Client: The target is a bacterial CBS domain-containing protein.

Target sequence: MTIDQILKDKGFAIISVKAGETLAAAARTLDGKRIGAVVALDDDGTIIGVLSERDIVRHVARQGTMALELNVGDAMTRDVIKVESTTKIDDALQLMTDRRIRHLPVMTDGRLVGVISIGDLVKWKIAETEAEAEAMKSYLSAQY

Starting minibinder sequence: SMFMILKYLAQKIALKIVLKITDNDYIKDLVDIALKVMKADNLKDLIKLMEELYKLFKDKIKDIDKKDKKKLLKDTKEIIKEIKKQYKKENQ

A model of the two together, with the target as the first chain:
């Protein structure tokens, strides 16, 4: 099972922000869209960073409410790890655990097609695991 | 095989724990255990992983609904018991 199946189920929409937006504005976008992270894009549509709810919380914890006036560009993660839509769920989970990241921008042919979270991957992995167990139980029953 | 069914069930428990917690420092450790479960070569290694899961979940995961934690701890104990039962059966 690959990431492209998650994206088909999750729906097509790229939610992004610009580096010049405030963390307050980004927080409203994250909350309004019910997502845990957004990509920051430049004018050409190139990924220049990722900003998560956790990034915002971290800055507020360190700097107080004045952190909400920071620009996305000042708080975002710039070393963006990306995956292809053909990446297997297990490989994406392993990458997230190895690199200690919770969100991955997903690329197809050099284009951003979505962002997946560790929760998205876990939900799909549970469904896959249930389907495999049920198929194996059915196979064993059919042998009798 | 029964070994594969037990691995799938064990992995499901680990992943269900991840879904019940939010923004927890131990999510990486739980996902790591879930992935290692499917890579286990034998029942003995599977028992070891699931006992590690039980200890981690019991001792370190506090940001979960008490009823959910009690149920998932019980489910973890039950799957460990079933894995041990299968191990004894295969080593007779």
């Amino acid at each position: 099972m690959t990431i492209d199946q998650i994206l088909k189920d999750k729906g097509f929409a790229i939610i992004s922000v610009k580096a010049g937006e405030t963390l307050a504005a980004a927080a409203r976008t994250l909350d309004g869209k019910r997502i845990g992270a957004v990509v920051a894009l430049d004018d050409d549509g190139t990924i220049i960073g990722v900003l998560s709810e956790r990034d915002i919380v971290r800055h507020v914890a360190r700097q107080g409410t004045m952190a909400l006036e920071l620009n996305v560009g000042d708080a975002m993660t710039r070393d963006v790890i990306k995956v292809e839509s053909t990446t297997k769920i297990d490989d994406a989970l392993q990458l997230m655990t190895d690199r200690r990241i919770r969100h991955l921008p997903v690329m197809t042919d050099g284009r951003l097609v979505g962002v997946i979270s560790i929760g998205d991957l876990v939900k799909w992995k549970i469904a896959e695991t249930e389907a495999e167990a049920e198929a194996m139980k059915s196979y064993l029953s059919a042998q009798y | 095989s029964m070994f594969m069914i037990l691995k799938y069930l064990a992995q499901k428990i680990a992943l269900k724990i991840v879904l019940k917690i939010t923004d927890n420092d131990y999510i990486k450790d739980l996902v790591d255990i879930a992935l290692k479960v499917m890579k286990a070569d034998n029942l003995k290694d599977l028992i070891k992983l699931m006992e590690e899961l039980y200890k981690l979940f019991k001792d370190k995961i506090k940001d979960i609904d008490k009823k959910d934690k009690k149920k998932l701890l019980k489910d973890t104990k039950e799957i460990i018991k079933e894995i041990k039962k299968q191990y004894k059966k295969e080593n007779q």

Consultant: The structures and outcomes we discuss are computed rather than measured, and come from scoring the interface of each predicted complex.

Client: The first candidate is I27V, in the binder's second helix. How does it compare with the starting design as the reference?

Consultant: Predicted binding is far weaker. Ile27 only grazes the target's Arg102 and Ile118, yet with valine, one carbon smaller, the binder can no longer be placed with confidence. Such light contacts don't explain so large a loss. Ile27 stays.

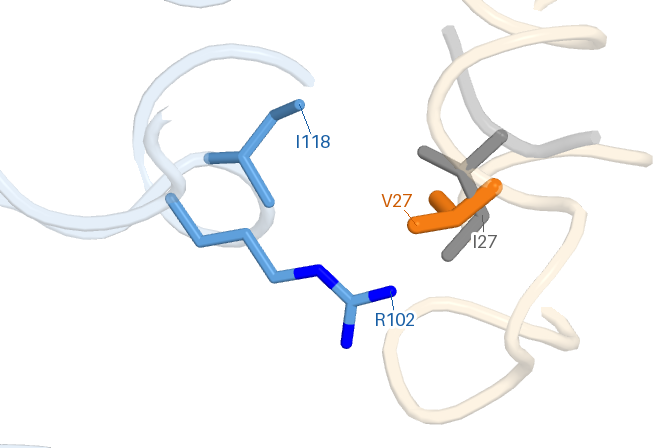
Binder edit I27V beside target Arg102 and Ile118, with the old side chain gray, the new one orange and the target's residues blue. Each close-up shows one of several predicted models, with close polar atoms joined by dashes; the text goes by what most predictions agree on, which may be fewer bonds.

Client: What about L15I, in the first helix?

Consultant: It is far inferior by the score. Leu15 rests against Val122, Lys125 and Ile126 on a target helix, and the isoleucine version has no reliable docked position. The two side chains are equal in size and both nonpolar, so shape probably matters: isoleucine branches closer to the backbone.

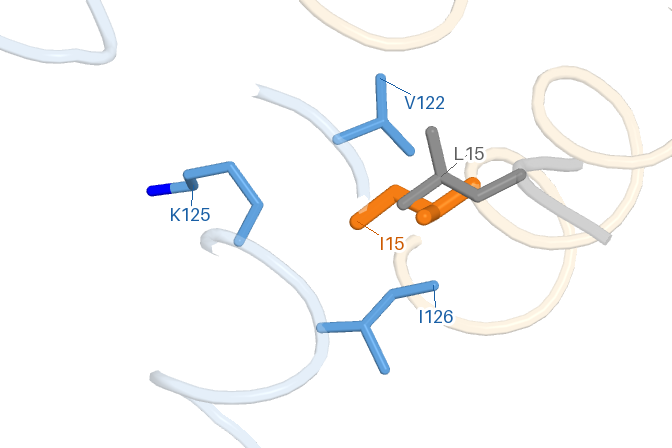
Binder edit L15I with target Val122, Lys125 and Ile126.

Client: How does V31M, in the second helix, fare?

Consultant: Predicted affinity increases greatly, and this candidate becomes the reference. Met31 meets the same target residues as valine, Leu93 and Thr97, but its longer, flexible chain plausibly fills the space better, and methionine also suits a helix better. Elsewhere, binder Gln11 settles against target Thr129, while binder Ile5 leaves target Lys137. The gain comes despite like charges drawing together: binder Lys28 with target Arg100, and binder Asp32 with target Asp98.

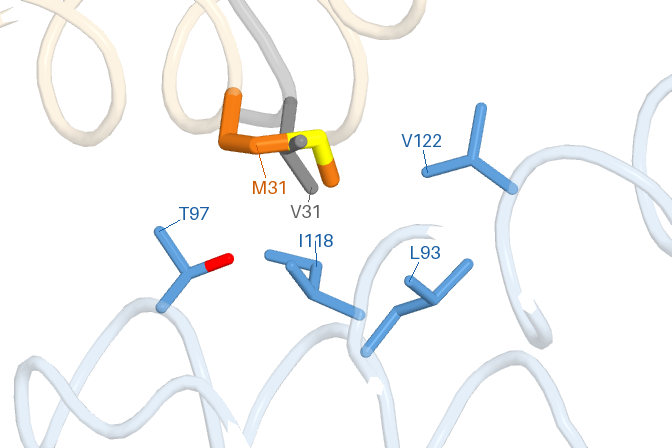
Binder edit V31M with target Leu93, Thr97, Ile118 and Val122.

Client: With Met31 in place, what does Q11E do in the first helix?

Consultant: Predicted binding is essentially unchanged. Glutamate has nearly the shape of glutamine, and keeps both the hydrogen bond and the packing with target Thr129. The added charge brings no evident benefit, so the reference keeps Gln11.

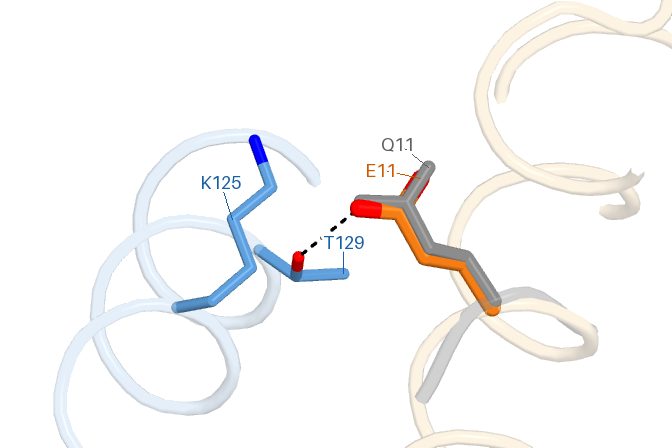
Binder edit Q11E with target Lys125 and Thr129.

Client: And L35Q, in the second helix?

Consultant: That is predicted to impair binding severely. Leu35 lies across Leu93, Gln94 and Thr97 of a target helix, whereas with glutamine the arrangement of the complex is uncertain. A polar amide is probably a poor substitute for leucine's nonpolar surface here, and the edit is dropped.

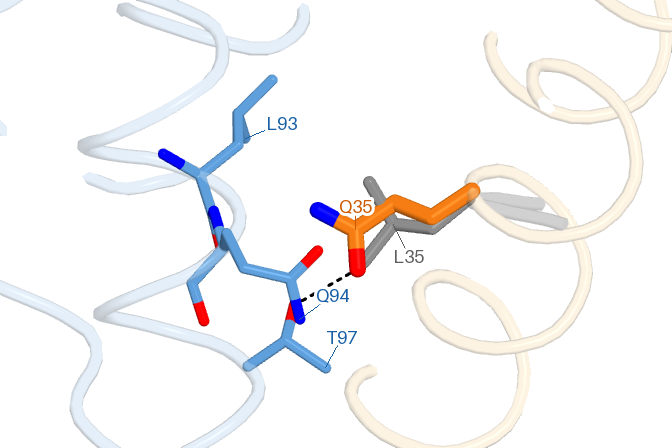
Binder edit L35Q with target Leu93, Gln94 and Thr97.

Client: Back in the first helix, what happens with L15G?

Consultant: Predicted affinity decreases sharply, and no dependable binding geometry emerges. Glycine removes the side chain that covers target Val122, Lys125 and Ile126, and it tends to loosen helices. Taken with the isoleucine result, this suggests the site needs leucine's shape, its support of the helix, or both. Leu15 stays.

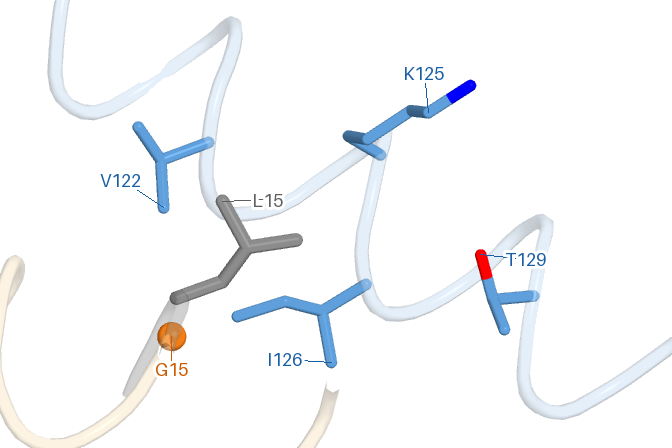
Binder edit L15G with target Val122, Lys125, Ile126 and Thr129.

Client: What does Y8F, earlier in that helix, give?

Consultant: It is level with the reference by the score. Phenylalanine lies against target Thr129, Glu132 and Ala133 just as tyrosine does, so the hydroxyl appears to add little. The edit isn't carried forward.

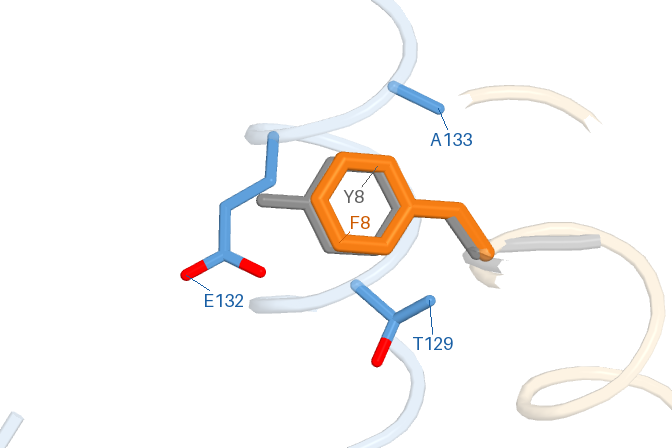
Binder edit Y8F with target Thr129, Glu132 and Ala133.

Client: And V18L, toward the end of the first helix?

Consultant: This candidate is far inferior by the score. Val18 makes only glancing contact with target Val122, and with leucine the binder's placement becomes doubtful. The larger side chain may crowd the target or the binder's own helices, though the contacts don't establish that. Val18 is retained.

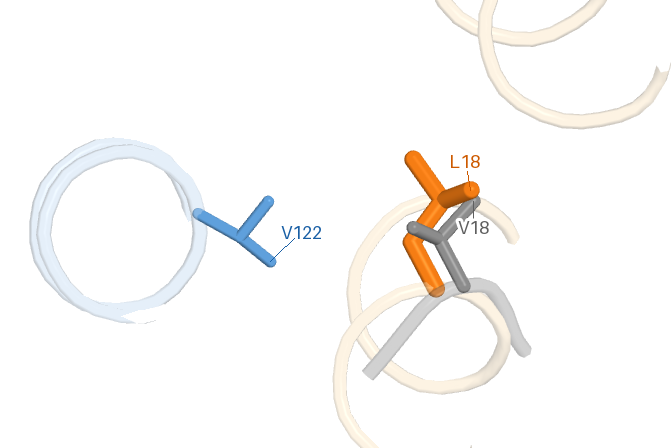
Binder edit V18L with target Val122.

Client: How does L35A, in the second helix, compare?

Consultant: Predicted binding is much weaker, with no trustworthy model of the complex. Alanine is nonpolar and favors helices, but is probably too short to cover target Leu93, Gln94 and Thr97. Read alongside glutamine, it implies that this position needs both bulk and nonpolar character, which the retained Leu35 supplies.

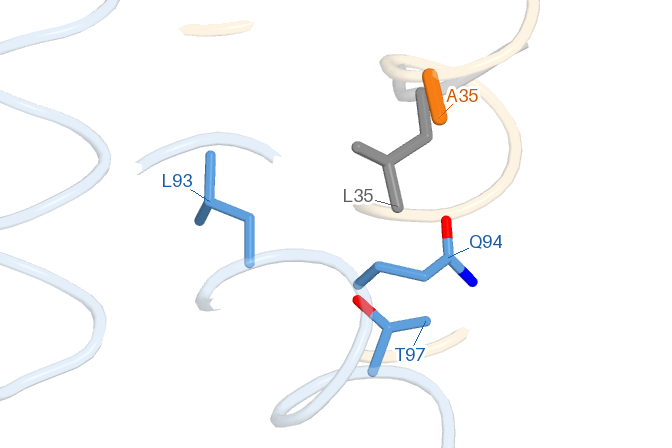
Binder edit L35A with target Leu93, Gln94 and Thr97.

Client: What about K28F, in the same helix?

Consultant: It is predicted to improve binding, and it becomes the reference, with Met31 still in place. Lys28 lies against target Arg100, putting positive charges side by side. Phe28 keeps that neighbor and also reaches the target's Ile101 and Arg102 in the same loop, plus Met96 and Ile118 on helices. The likely gain is a ring that packs broadly while removing a repulsion, though this edit can't separate those effects. Binder Asp32 is also no longer close to the like-charged target Asp98.

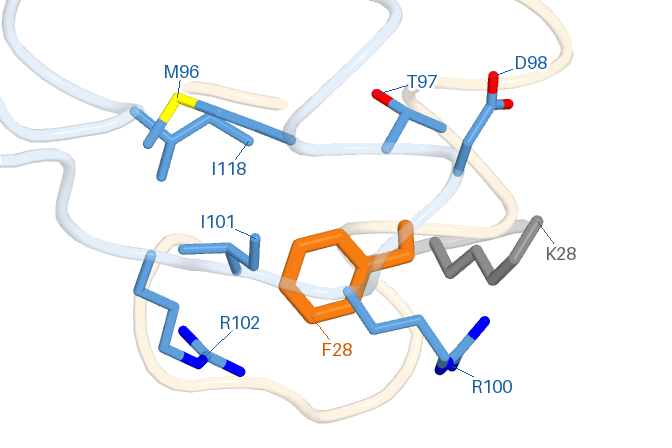
Binder edit K28F with target residues including Met96, Arg100, Ile101, Arg102 and Ile118.

Client: On that reference, what does M4V do near the start of the first helix?

Consultant: Predicted affinity holds about steady. Valine touches target Met136 as methionine does, so a shorter nonpolar side chain seems sufficient at this end of the interface. The reference keeps Met4.

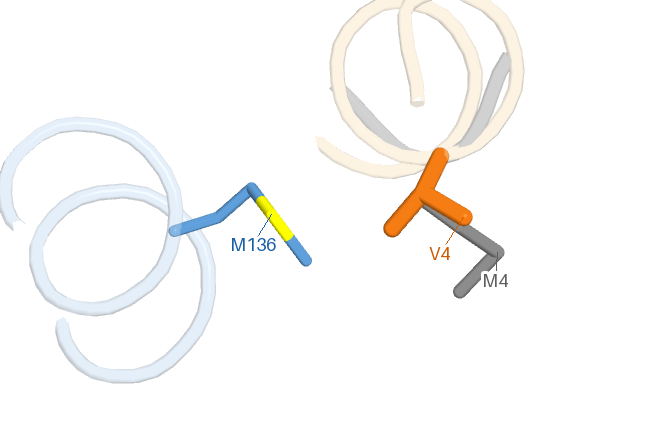
Binder edit M4V with target Met136.

Client: And L19M, at the other end of that helix?

Consultant: The score hardly distinguishes it from the reference. Leu19 sits against target Gly119, Val122, Lys123 and Ile126, and methionine keeps all but Ile126. A flexible nonpolar chain of similar size apparently serves about as well, but Leu19 stays.

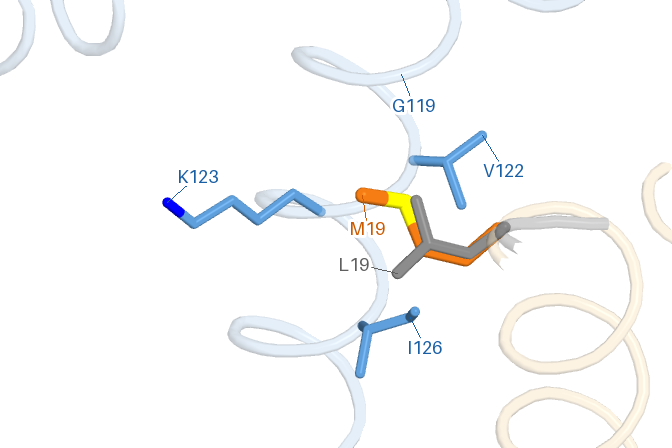
Binder edit L19M with target Gly119, Val122, Lys123 and Ile126.

Client: What comes of Y8N, also in the first helix?

Consultant: Predicted binding is about the same. Tyrosine's ring covers target Thr129, Glu132 and Ala133, whereas asparagine makes a hydrogen bond to the backbone of Thr129 and touches Ala133 and Met136. The new contacts may offset the lost ring. The edit isn't adopted.

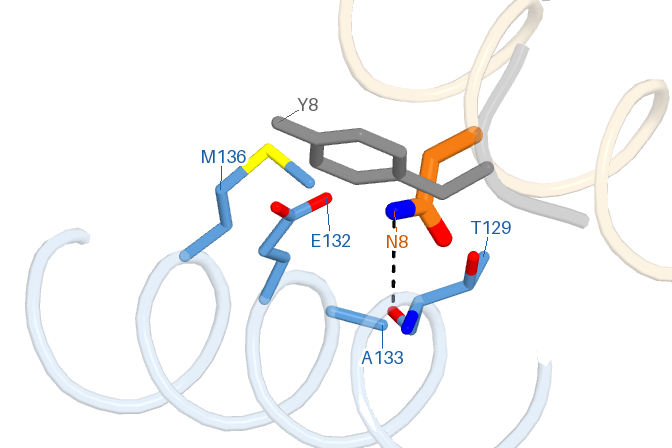
Binder edit Y8N with target Thr129, Glu132, Ala133 and Met136.

Client: How about T22D, in the loop between the binder's first and second helices?

Consultant: There is no real change in predicted affinity. Either residue forms a backbone hydrogen bond with target Arg102, which probably explains the tolerance. Aspartate gains no salt bridge with that arginine despite its opposite charge, and Thr22 remains.

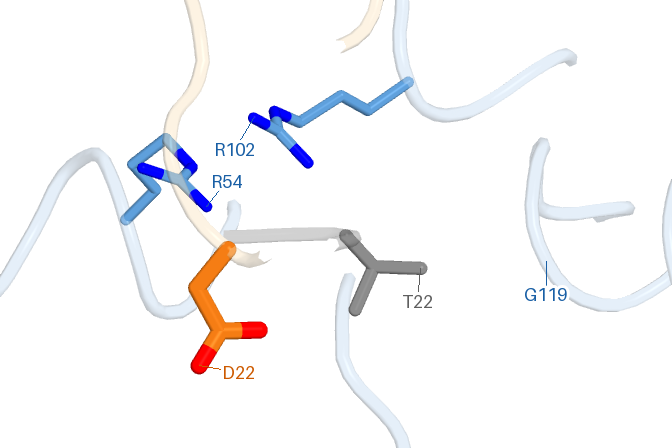
Binder edit T22D with target Arg54, Arg102 and Gly119.

Client: What does the charge reversal D29R do in the second helix?

Consultant: It is neither superior nor inferior by the score. Asp29 just brushes target Arg100, and arginine finds no lasting partner on the target. The neighboring binder Phe28 trades target Met96 for Thr97. Position 29 seems too peripheral for its charge to matter much, so Asp29 stays.

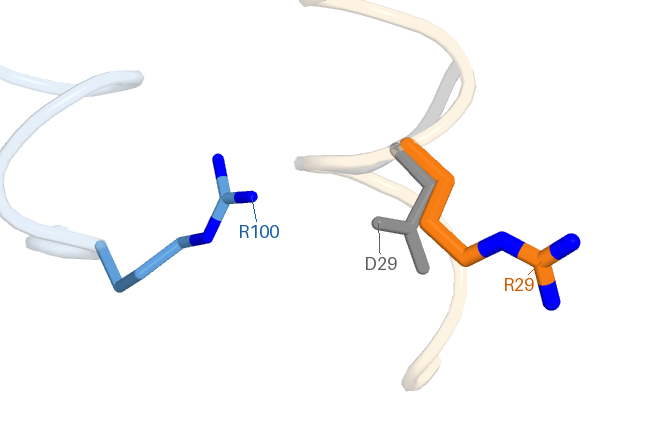
Binder edit D29R with target Arg100.

Client: And Y8T, in the first helix?

Consultant: Predicted binding is comparable to that of the reference. Threonine keeps target Ala133, gives up Thr129 and Glu132, and picks up Met136, while binder Leu19 loses touch with target Gly119. With phenylalanine, asparagine and threonine all tolerated, position 8 appears not to need a ring. None offers a gain, so Tyr8 is kept.

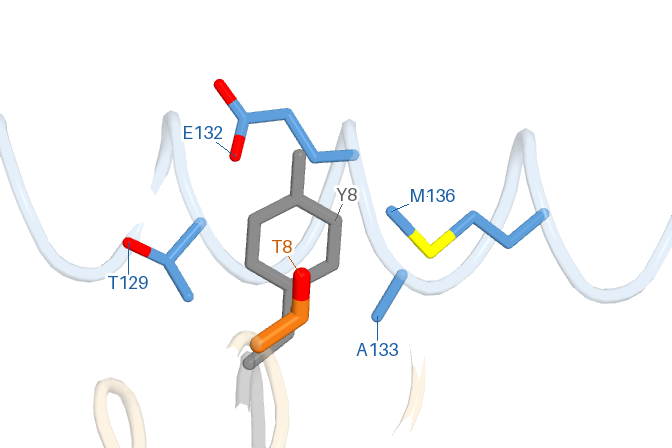
Binder edit Y8T with target Thr129, Glu132, Ala133 and Met136.

Client: How does K39Q, late in the second helix, fare?

Consultant: Predicted affinity is practically unchanged. Glutamine preserves lysine's hydrogen bond to target Gln94, which suggests that this contact doesn't require a positive charge. The reference stands.

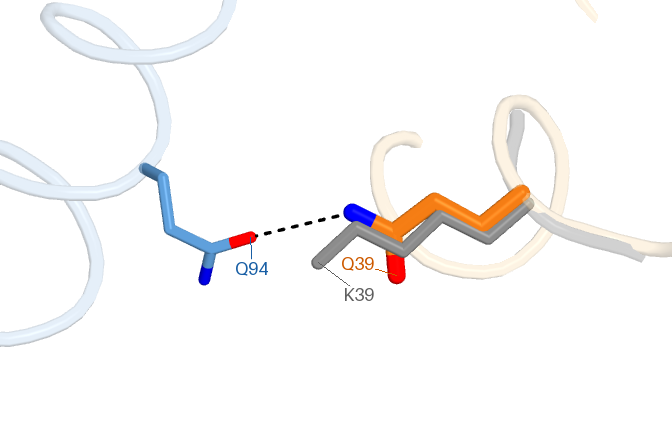
Binder edit K39Q with target Gln94.

Client: Which candidate ranks highest overall?

Consultant: The one carrying K28F/V31M, whose predicted binding is far stronger than the starting design's and whose interface is modelled with confidence.

Its sequence is: SMFMILKYLAQKIALKIVLKITDNDYIFDLMDIALKVMKADNLKDLIKLMEELYKLFKDKIKDIDKKDKKKLLKDTKEIIKEIKKQYKKENQ

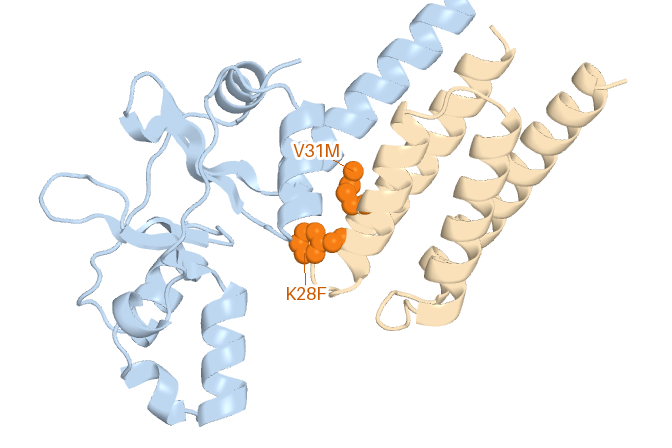
The whole final complex, with the target pale blue, the binder pale orange and the side chains changed by K28F/V31M as orange spheres.

Client: So what does this target want from a binder?

Consultant: The predictions favor well-fitted nonpolar side chains on two binder helices. On the second helix, that means an aromatic Phe28 against the target's Arg100 to Arg102 loop, Met96 and Ile118, a long Met31 over target Leu93 and Thr97, and a bulky Leu35 beside it. On the first, it means Leu15 against target Val122, Lys125 and Ile126, with leucine or methionine at position 19. Binder Ile27 and Val18 are best left alone, since even a conservative edit at either is costly despite their light contacts.

Polar contacts surround this core. Binder Asp25 forms a salt bridge with target Arg54, though no candidate tests its worth, and the hydrogen bonds at binder positions 11, 22 and 39 survive the polar replacements tried. Positions 4, 8 and 29 are forgiving too. The predictions argue against lysine at position 28 beside target Arg100, a small or polar residue at 35, isoleucine or glycine at 15, shortening Ile27 and enlarging Val18.